# A nanobody against tropinone reductase I

The starting design is a 124-residue nanobody that lays its CDR3 loop across tropinone reductase I from Pentapetalae, with CDR2 touching alongside. Nothing here rests on experiment: structures and binding effects alike are computational predictions.

Target sequence, possibly a single domain: MAEAKINLGDRWSLKGLTALVTGGSRGIGHAIVEELARSGAVVHTCSRSQRDLHERLLEWESKGLKVTGSVCDLISRDEREKLMETVSSAFDGKLNILVSLAPY

Starting design: QVQLQESGGGLVQAGGSLRLSCAASGRTSSIKTVGWFRQAPGKEREFVATVLLSDDSTVYADFVKGRFTLSRDNAKNMVYLQMNSLKPEDTAVYYCGAMKPPIFSLRPEHYDYWGQGTQVTVSS

A model of the two together, with the target as the first chain:
Amino acid sequence: MAEAKINLGDRWSLKGLTALVTGGSRGIGHAIVEELARSGAVVHTCSRSQRDLHERLLEWESKGLKVTGSVCDLISRDEREKLMETVSSAFDGKLNILVSLAPY
Amino acid sequence: QVQLQESGGGLVQAGGSLRLSCAASGRTSSIKTVGWFRQAPGKEREFVATVLLSDDSTVYADFVKGRFTLSRDNAKNMVYLQMNSLKPEDTAVYYCGAMKPPIFSLRPEHYDYWGQGTQVTVSS
Repeated sequence: MAEAKINLGDRWSLKGLTALVTGGSRGIGHAIVEELARSGAVVHTCSRSQRDLHERLLEWESKGLKVTGSVCDLISRDEREKLMETVSSAFDGKLNILVSLAPY
Repeated sequence: QVQLQESGGGLVQAGGSLRLSCAASGRTSSIKTVGWFRQAPGKEREFVATVLLSDDSTVYADFVKGRFTLSRDNAKNMVYLQMNSLKPEDTAVYYCGAMKPPIFSLRPEHYDYWGQGTQVTVSS
């Protein structure tokens, strides 16, 4: 039989999975992005503030975390729809994890 | 398919300027993001700058500190990197990369297409 410990360890890793975290440039969203990326996920996030997003992207790159980003005002339906099109394109249609944080 | 070709590299004294060009050909309507990276001998490719072709929004690496500027000419499928106030530590092979989704990525593994590179050498 396969070692249950070895198999369970692999199943708790997020390696190979894709994630979208809306509003990941600050607060709880920022923490979630980092935790998912440290667990091995490829994470896409968004912010309505291009400056905040760019600052976070540079920070995550310095930590070796696999994070991409786009600017999105989550209050706008058109921008949310464009975000989902962008994410679908970036992940070749394979989004595994969605963390949708409420707009602030 | 998309082909990328860099040009504009060369030898320049510290404090000087160079303008690098990235020419895209082939099925270029599918690419939405272009980035510049550099690689010094014995080092990994390092992020320099990236631009979204839809709205020209850009991200620059911290070491750039305003010395480099991205621009482009849509009619010619050209992306430029104007490099001013060059320092010896800017010496590297500079590569342009491209990818299909319009996202900011600072990681070379996210770029699907690459040019052959152009050498920039900055003498002290």

Numbering is sequential along each chain, rather than by an antibody scheme. In CDR3, Phe104 makes a backbone-to-backbone hydrogen bond with target Gly69, in a strand, and joins Leu106 against the target helix carrying Leu57. Binder Pro101 and Pro102 meet another helix at target Ala90 and Thr86, while Ile103 lies against target His44, Thr68 and Ala90. Binder Arg107 reaches target Lys66, and Thr58 and Val59 of CDR2 meet target His54.

Each step makes replacements in the binder and is compared with the parent sequence, the best design up to that point.

## CDR3 and the neighbouring CDR2

Do Thr58 to His and Leu106 to Met give better affinity than the parent sequence has?

Prediction: No, far poorer affinity. In the parent, Thr58 has a backbone hydrogen bond to target His54, and Leu106 rests against target Leu57, Leu58 and Glu61. The variant cannot be placed reliably, so its contacts are unknown and either replacement could be responsible.

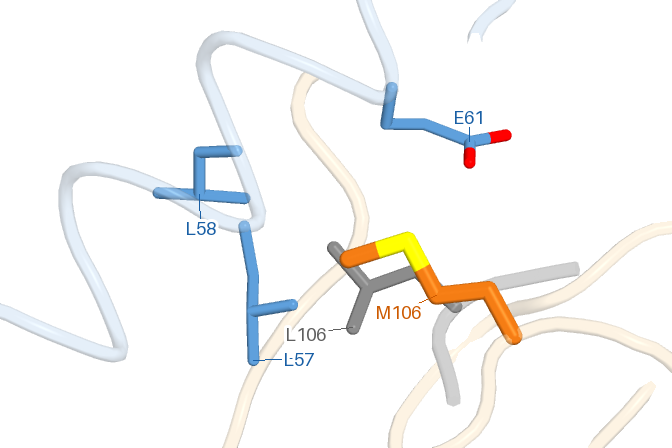
Leu106 to Met beside target Leu57, Leu58 and Glu61, with the old side chain gray, the new one orange and the target's residues blue. Throughout, dashed lines are the polar contacts of just the one model drawn; a bond that most other predictions lack is treated as absent in the text.

Does the variant with Phe104 to Asn and Arg107 to Leu enhance binding?

Prediction: No, it greatly reduces binding. No dependable binding arrangement emerges. Small, polar Asn is probably a poor substitute for a ring lying against target His54, Leu57 and Gly69, though Arg107 also gives up its charge beside target Lys66.

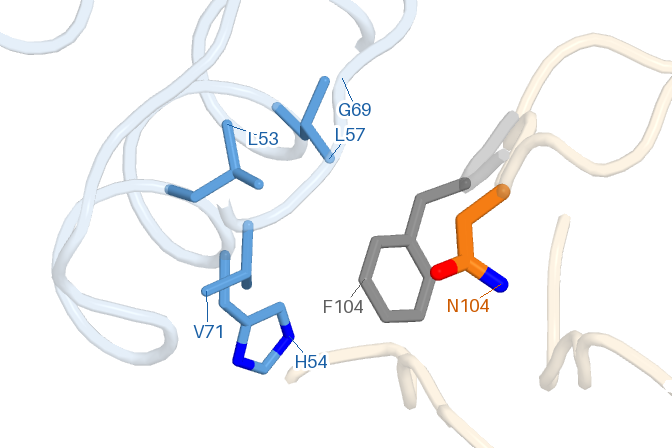
Phe104 to Asn near target Leu53, His54, Leu57 and Gly69.

Are Asp56 to Gly and Pro101 to Val likely to hurt the interaction?

Prediction: No, they should actually help. Position 56, in CDR2, has no lasting target contact before or after. Val101 keeps proline's contact with target Ala90 and adds Ser89, so its branched side chain may cover this helix better, although Gly56 could contribute indirectly. Both replacements enter the parent sequence.

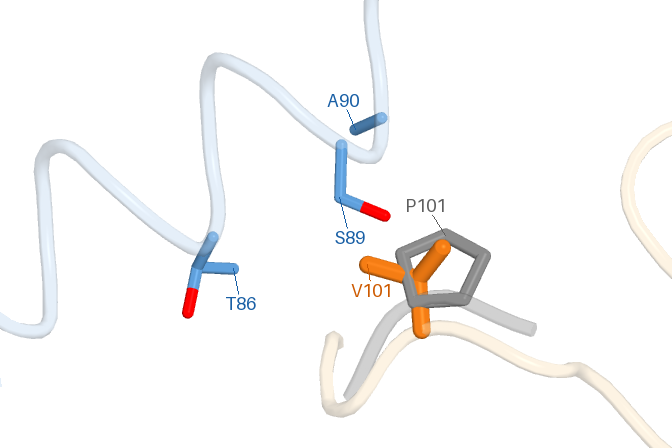
Pro101 to Val beside target Thr86, Ser89 and Ala90.

## The helix around target Leu57

Do Ser57 to Thr and Leu106 to Arg improve affinity?

Prediction: No, affinity is much poorer. The variant finds no convincing position. Binder Ser57 only grazes target Gln50, so suspicion falls on Arg106, which would bring a charge to two target leucines, even with Glu61 nearby as a possible partner.

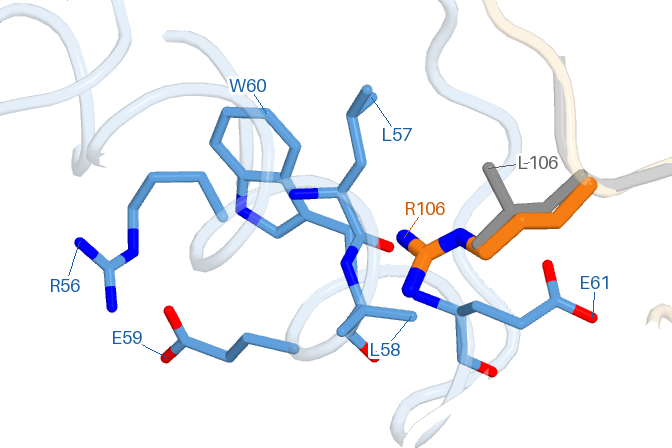
Leu106 to Arg, laid onto the parent's pose, near target Leu57, Leu58 and Glu61.

Does combining Phe104 to Tyr with Leu106 to Ala enhance binding?

Prediction: No, it reduces binding sharply. In this parent, Phe104 contacts target Leu53, Leu57 and Gly69, sharing Leu57 with binder Leu106. Adding a hydroxyl to one side chain and shortening the other plausibly spoils that nonpolar cluster, but the variant's placement is too uncertain to tell.

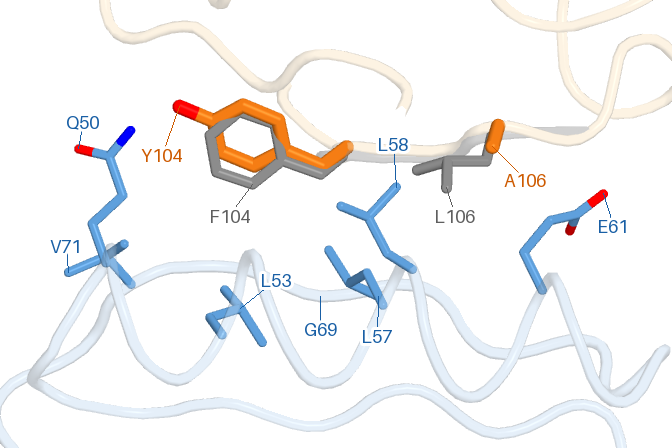
Phe104 to Tyr and Leu106 to Ala, laid onto the parent's pose, near target Leu53, Leu57, Leu58 and Gly69.

Would Leu106 to Tyr and Arg107 to Lys hurt the interaction?

Prediction: Yes, they likely hurt it badly. The binder sits differently, with Tyr106 against target Lys82 instead of the leucines. Arg107 in this parent forms a salt bridge with target Glu61 and touches Lys66, whereas Lys107 holds no steady contact despite keeping the charge.

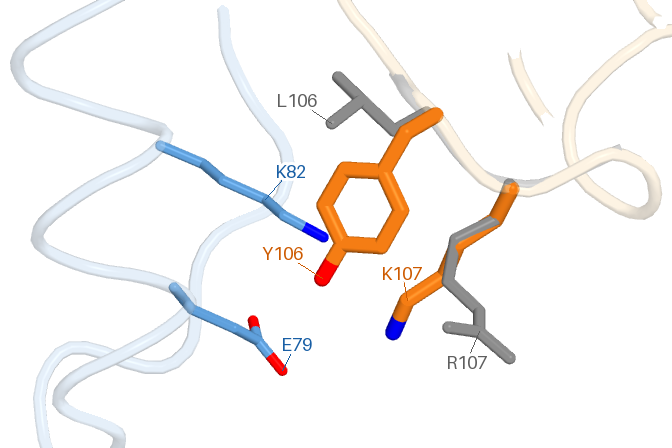
Leu106 to Tyr and Arg107 to Lys, with the old binder laid onto the new pose, near target Glu79 and Lys82.

Do Val59 to Ile and Leu106 to Phe give this binder better affinity?

Prediction: No, poorer affinity. Ile59 still meets target His54, and Phe106 still meets target Leu57, Leu58 and Glu61. The contacts do not explain the loss; one of the larger side chains may simply fit less well.

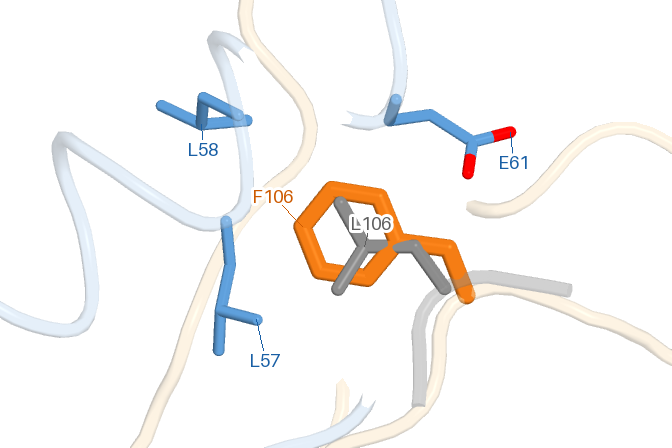
Leu106 to Phe against target Leu57, Leu58 and Glu61.

## The strands and their flanking helices

Does the Ile103 to Thr, Ser105 to Asn variant enhance binding?

Prediction: No, it greatly reduces binding. The model cannot settle on a placement. Ile103 lies against target His44 and Thr68, while Ser105 merely brushes Thr68, so the smaller, more polar Thr103 is the likelier cause.

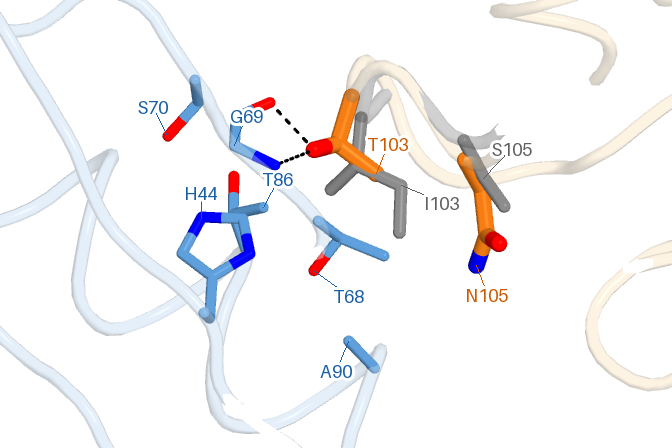
Ile103 to Thr and Ser105 to Asn near target His44, Thr68 and Gly69.

Are Pro102 to Ser and Leu106 to Phe likely to harm the interaction?

Prediction: Yes, considerably. Pro102 sits against target Thr86, but serine only skims Thr86 and Ser70. Phe106 again keeps leucine's partners. The drop exceeds that of the earlier Phe106 variant, suggesting an added cost from serine's weaker packing or greater flexibility.

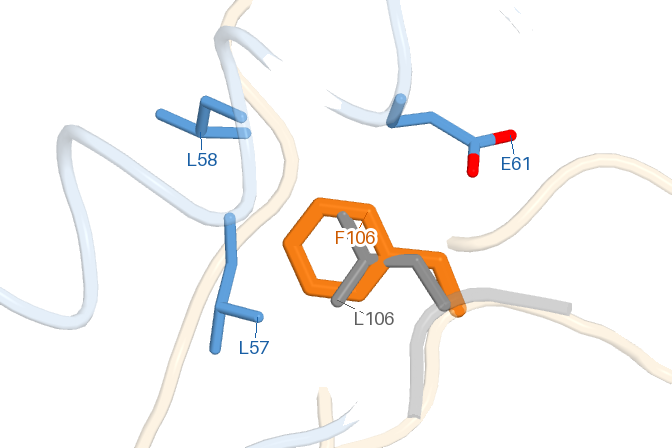
Leu106 to Phe beside target Leu57, Leu58 and Glu61.

Do Pro102 to Glu and Glu109 to Ile yield better affinity?

Prediction: No, about equal affinity. Glu102 exchanges packing on target Thr86 for a salt bridge with target Lys82, perhaps an even trade. Position 109 loses only a faint touch on target Lys66. Proline thus appears replaceable, but the parent sequence stays.

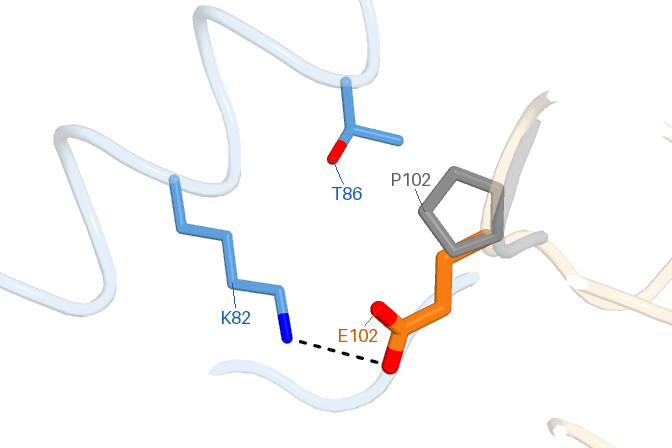
Pro102 to Glu near target Lys82 and Thr86.

## The loop at target Lys66 and the central contacts

Does the variant with Thr58 to Ser and Arg107 to Ser enhance binding?

Prediction: Yes, it enhances binding. Thr58's backbone hydrogen bond, to target Gln50 in this parent, gives way to light contact with Gln50 and His54. Ser107 loses the salt bridge to target Glu61 but keeps Lys66. Meanwhile, binder Glu109 settles against target Lys66 and binder His110 against target Thr68, which may outweigh those losses. Both serines are carried forward.

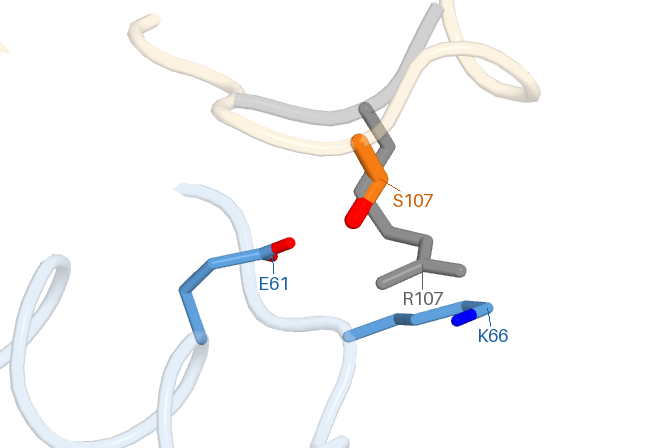
Arg107 to Ser near target Glu61 and Lys66.

Would Val101 to Thr and Leu106 to Thr hurt the interaction?

Prediction: Yes, they likely hurt it severely. Val101 here spans target Thr86, Ser89 and Ala90, but threonine retains only Ala90. Thr106 keeps target Glu61 and loses both leucines. Binder Phe47 picks up target Leu58, apparently too little to offset the lost nonpolar packing.

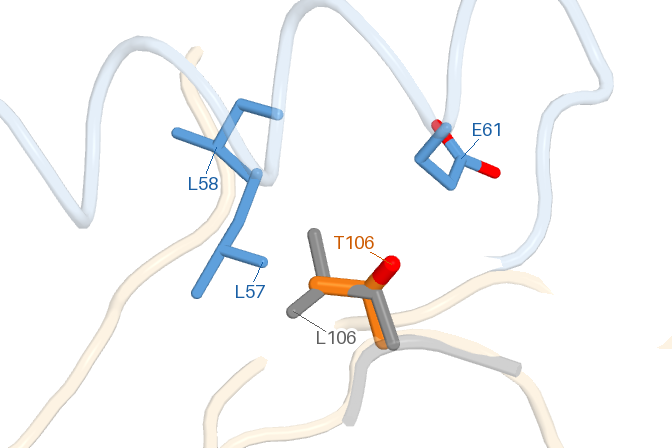
Leu106 to Thr beside target Leu57, Leu58 and Glu61.

Do Ile103 to Leu and Leu106 to Phe raise affinity above the parent's?

Prediction: No, affinity is far poorer. Leu103 keeps target His44 and Thr68 and reaches Thr86, which binder Pro102 loses. Phe106 retains leucine's contacts. Moving the branch at 103 may unsettle the loop, though Phe106 has appeared in weaker variants before.

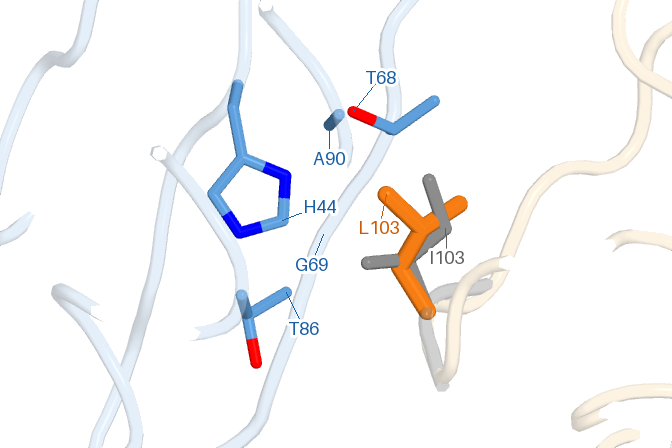
Ile103 to Leu among target His44, Thr68 and Thr86.

Does pairing Pro102 to Phe with Ser107 to Arg enhance binding?

Prediction: No, it strongly reduces binding. Pro102 meets target Thr86 and Ser107 meets target Lys66 in the parent, but the variant has no trustworthy placement. Earlier parents accommodate Arg107, which points toward the bulky ring at 102.

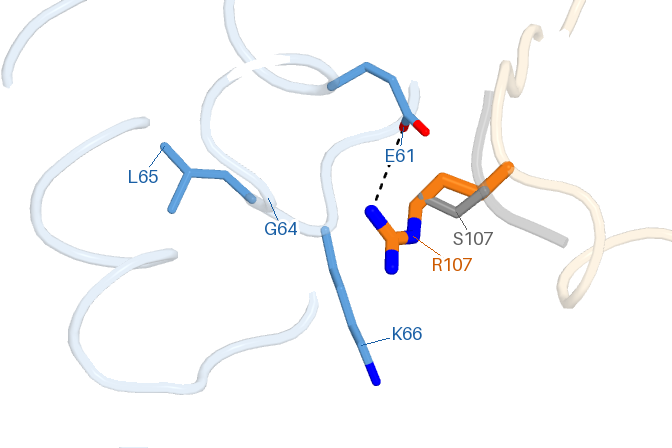
Ser107 to Arg near target Glu61 and Lys66.

Are Phe104 to Leu and Ser107 to Thr likely to hurt the interaction?

Prediction: Yes, they likely hurt it. Leu104 keeps the backbone hydrogen bond to target Gly69 and contact with Leu57, but no longer packs against Leu53 or Gly69, suggesting that the ring's breadth matters. Thr107 still touches target Lys66, while binder Glu109 lets go of it.

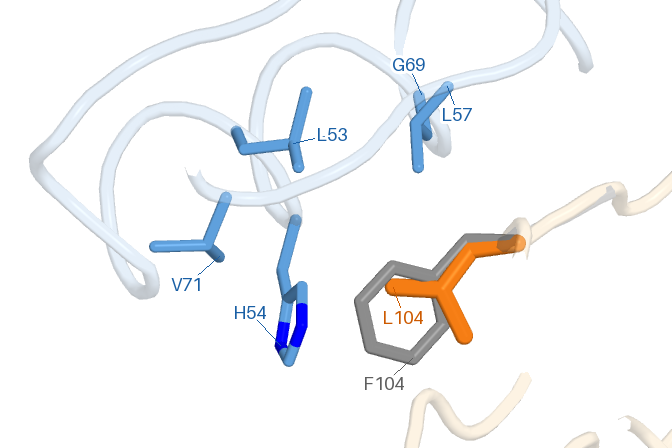
Phe104 to Leu near target Leu53, Leu57 and Gly69.

Do Ser107 to Arg and His110 to Asn give better affinity?

Prediction: Yes, better affinity. Arg107 restores the salt bridge to target Glu61 and keeps Lys66. His110 rests on target Lys66 and Thr68, whereas Asn110 only grazes Thr68, and binder Glu109 leaves Lys66. The charge pair may repay those losses, but since dropping Arg107 accompanied an earlier gain, its value may depend on the other replacements. Both join the parent sequence.

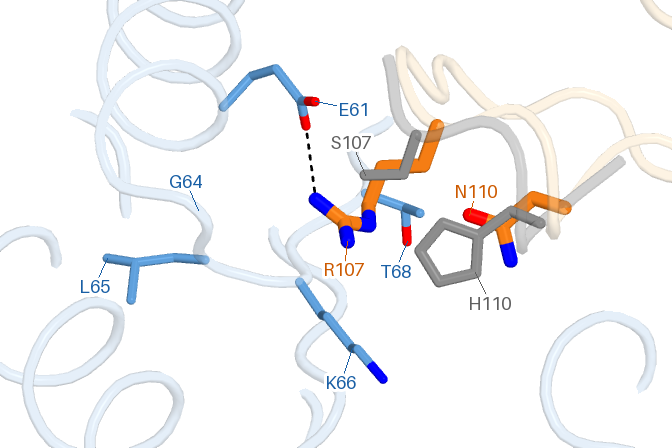
Ser107 to Arg and His110 to Asn near target Glu61, Lys66 and Thr68.

Does the Ser58 to Met, Ile103 to Arg variant enhance binding?

Prediction: No, it reduces binding. Met58 turns a light touch into a backbone hydrogen bond with target Gln50. Arg103 keeps target Thr68 and gains Ala90 but loses His44, and binder Pro102 leaves target Thr86. A long, charged side chain probably suits this spot less than compact isoleucine.

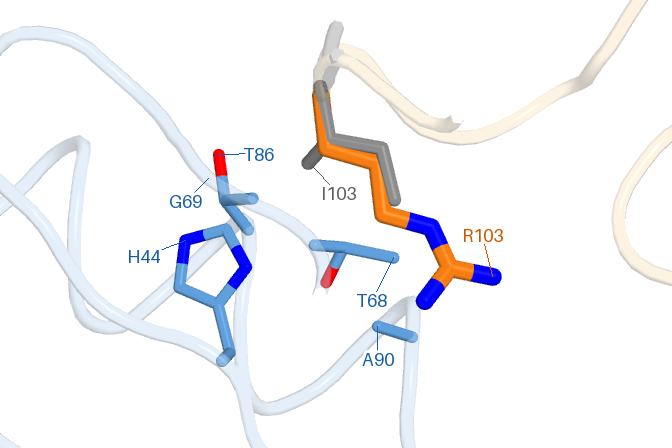
Ile103 to Arg near target His44, Thr68 and Ala90.

Would Ile103 to Gly and Phe104 to Tyr hurt the interaction?

Prediction: Yes, very likely a great deal. No reliable complex emerges. Glycine removes the side chain covering target His44 and Thr68, and tyrosine would put a hydroxyl near target Leu53 and Leu57. Either could undermine the backbone pairing with target Gly69.

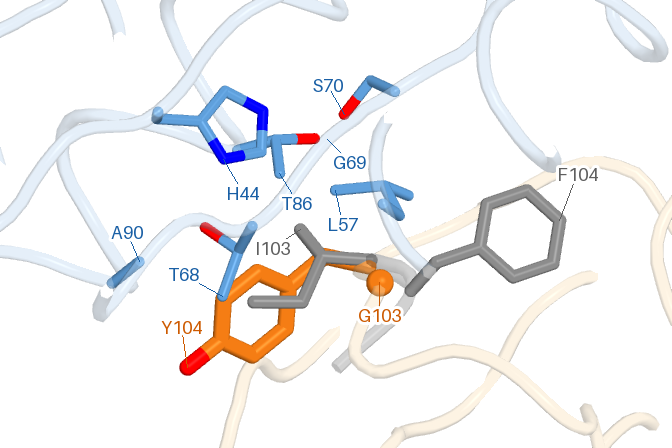
Ile103 to Gly and Phe104 to Tyr near target His44, Leu57, Thr68 and Gly69.

## What this target wants

The best design overall carries Asp56 to Gly, Thr58 to Ser, Pro101 to Val and His110 to Asn, with Arg107 restored. Its interface is modelled with confidence, and its predicted binding is far better than the starting design's.

Final design: QVQLQESGGGLVQAGGSLRLSCAASGRTSSIKTVGWFRQAPGKEREFVATVLLSDGSSVYADFVKGRFTLSRDNAKNMVYLQMNSLKPEDTAVYYCGAMKVPIFSLRPENYDYWGQGTQVTVSS

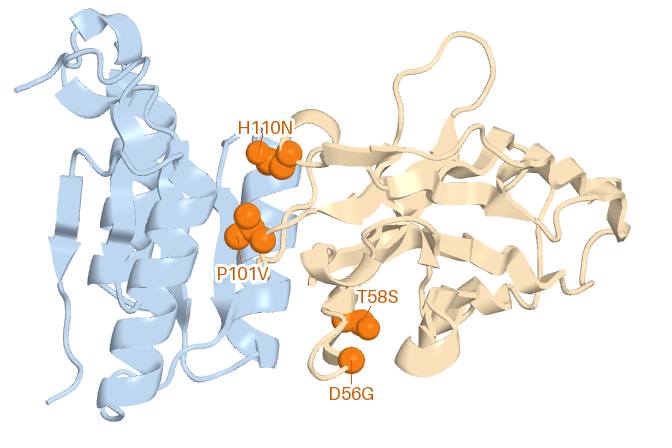
The whole final complex, with the target pale blue, the binder pale orange and side chains that differ from the start as orange spheres.

The predictions favor a hydrophobic CDR3 core: Ile103 against target His44 and Thr68, Phe104 against target Leu53 and Leu57 with its backbone bonded to Gly69, and Leu106 against target Leu57, Leu58 and Glu61. Every variant altering this core is predicted to bind worse, though always with two replacements at once.

Around it, they favor nonpolar Val101 on target Ser89 and Ala90, and Val59 on target His54. Position 102 suits proline on target Thr86, or possibly glutamate paired with target Lys82. Position 107 accepts serine beside target Lys66, with arginine bridging to target Glu61 in the best design. Gly56, Ser58 and Asn110 accompany gains while touching the target lightly or not at all.

The predictions argue against shrinking the core side chains, making them polar or charged, or putting an aromatic ring at 102 or 106.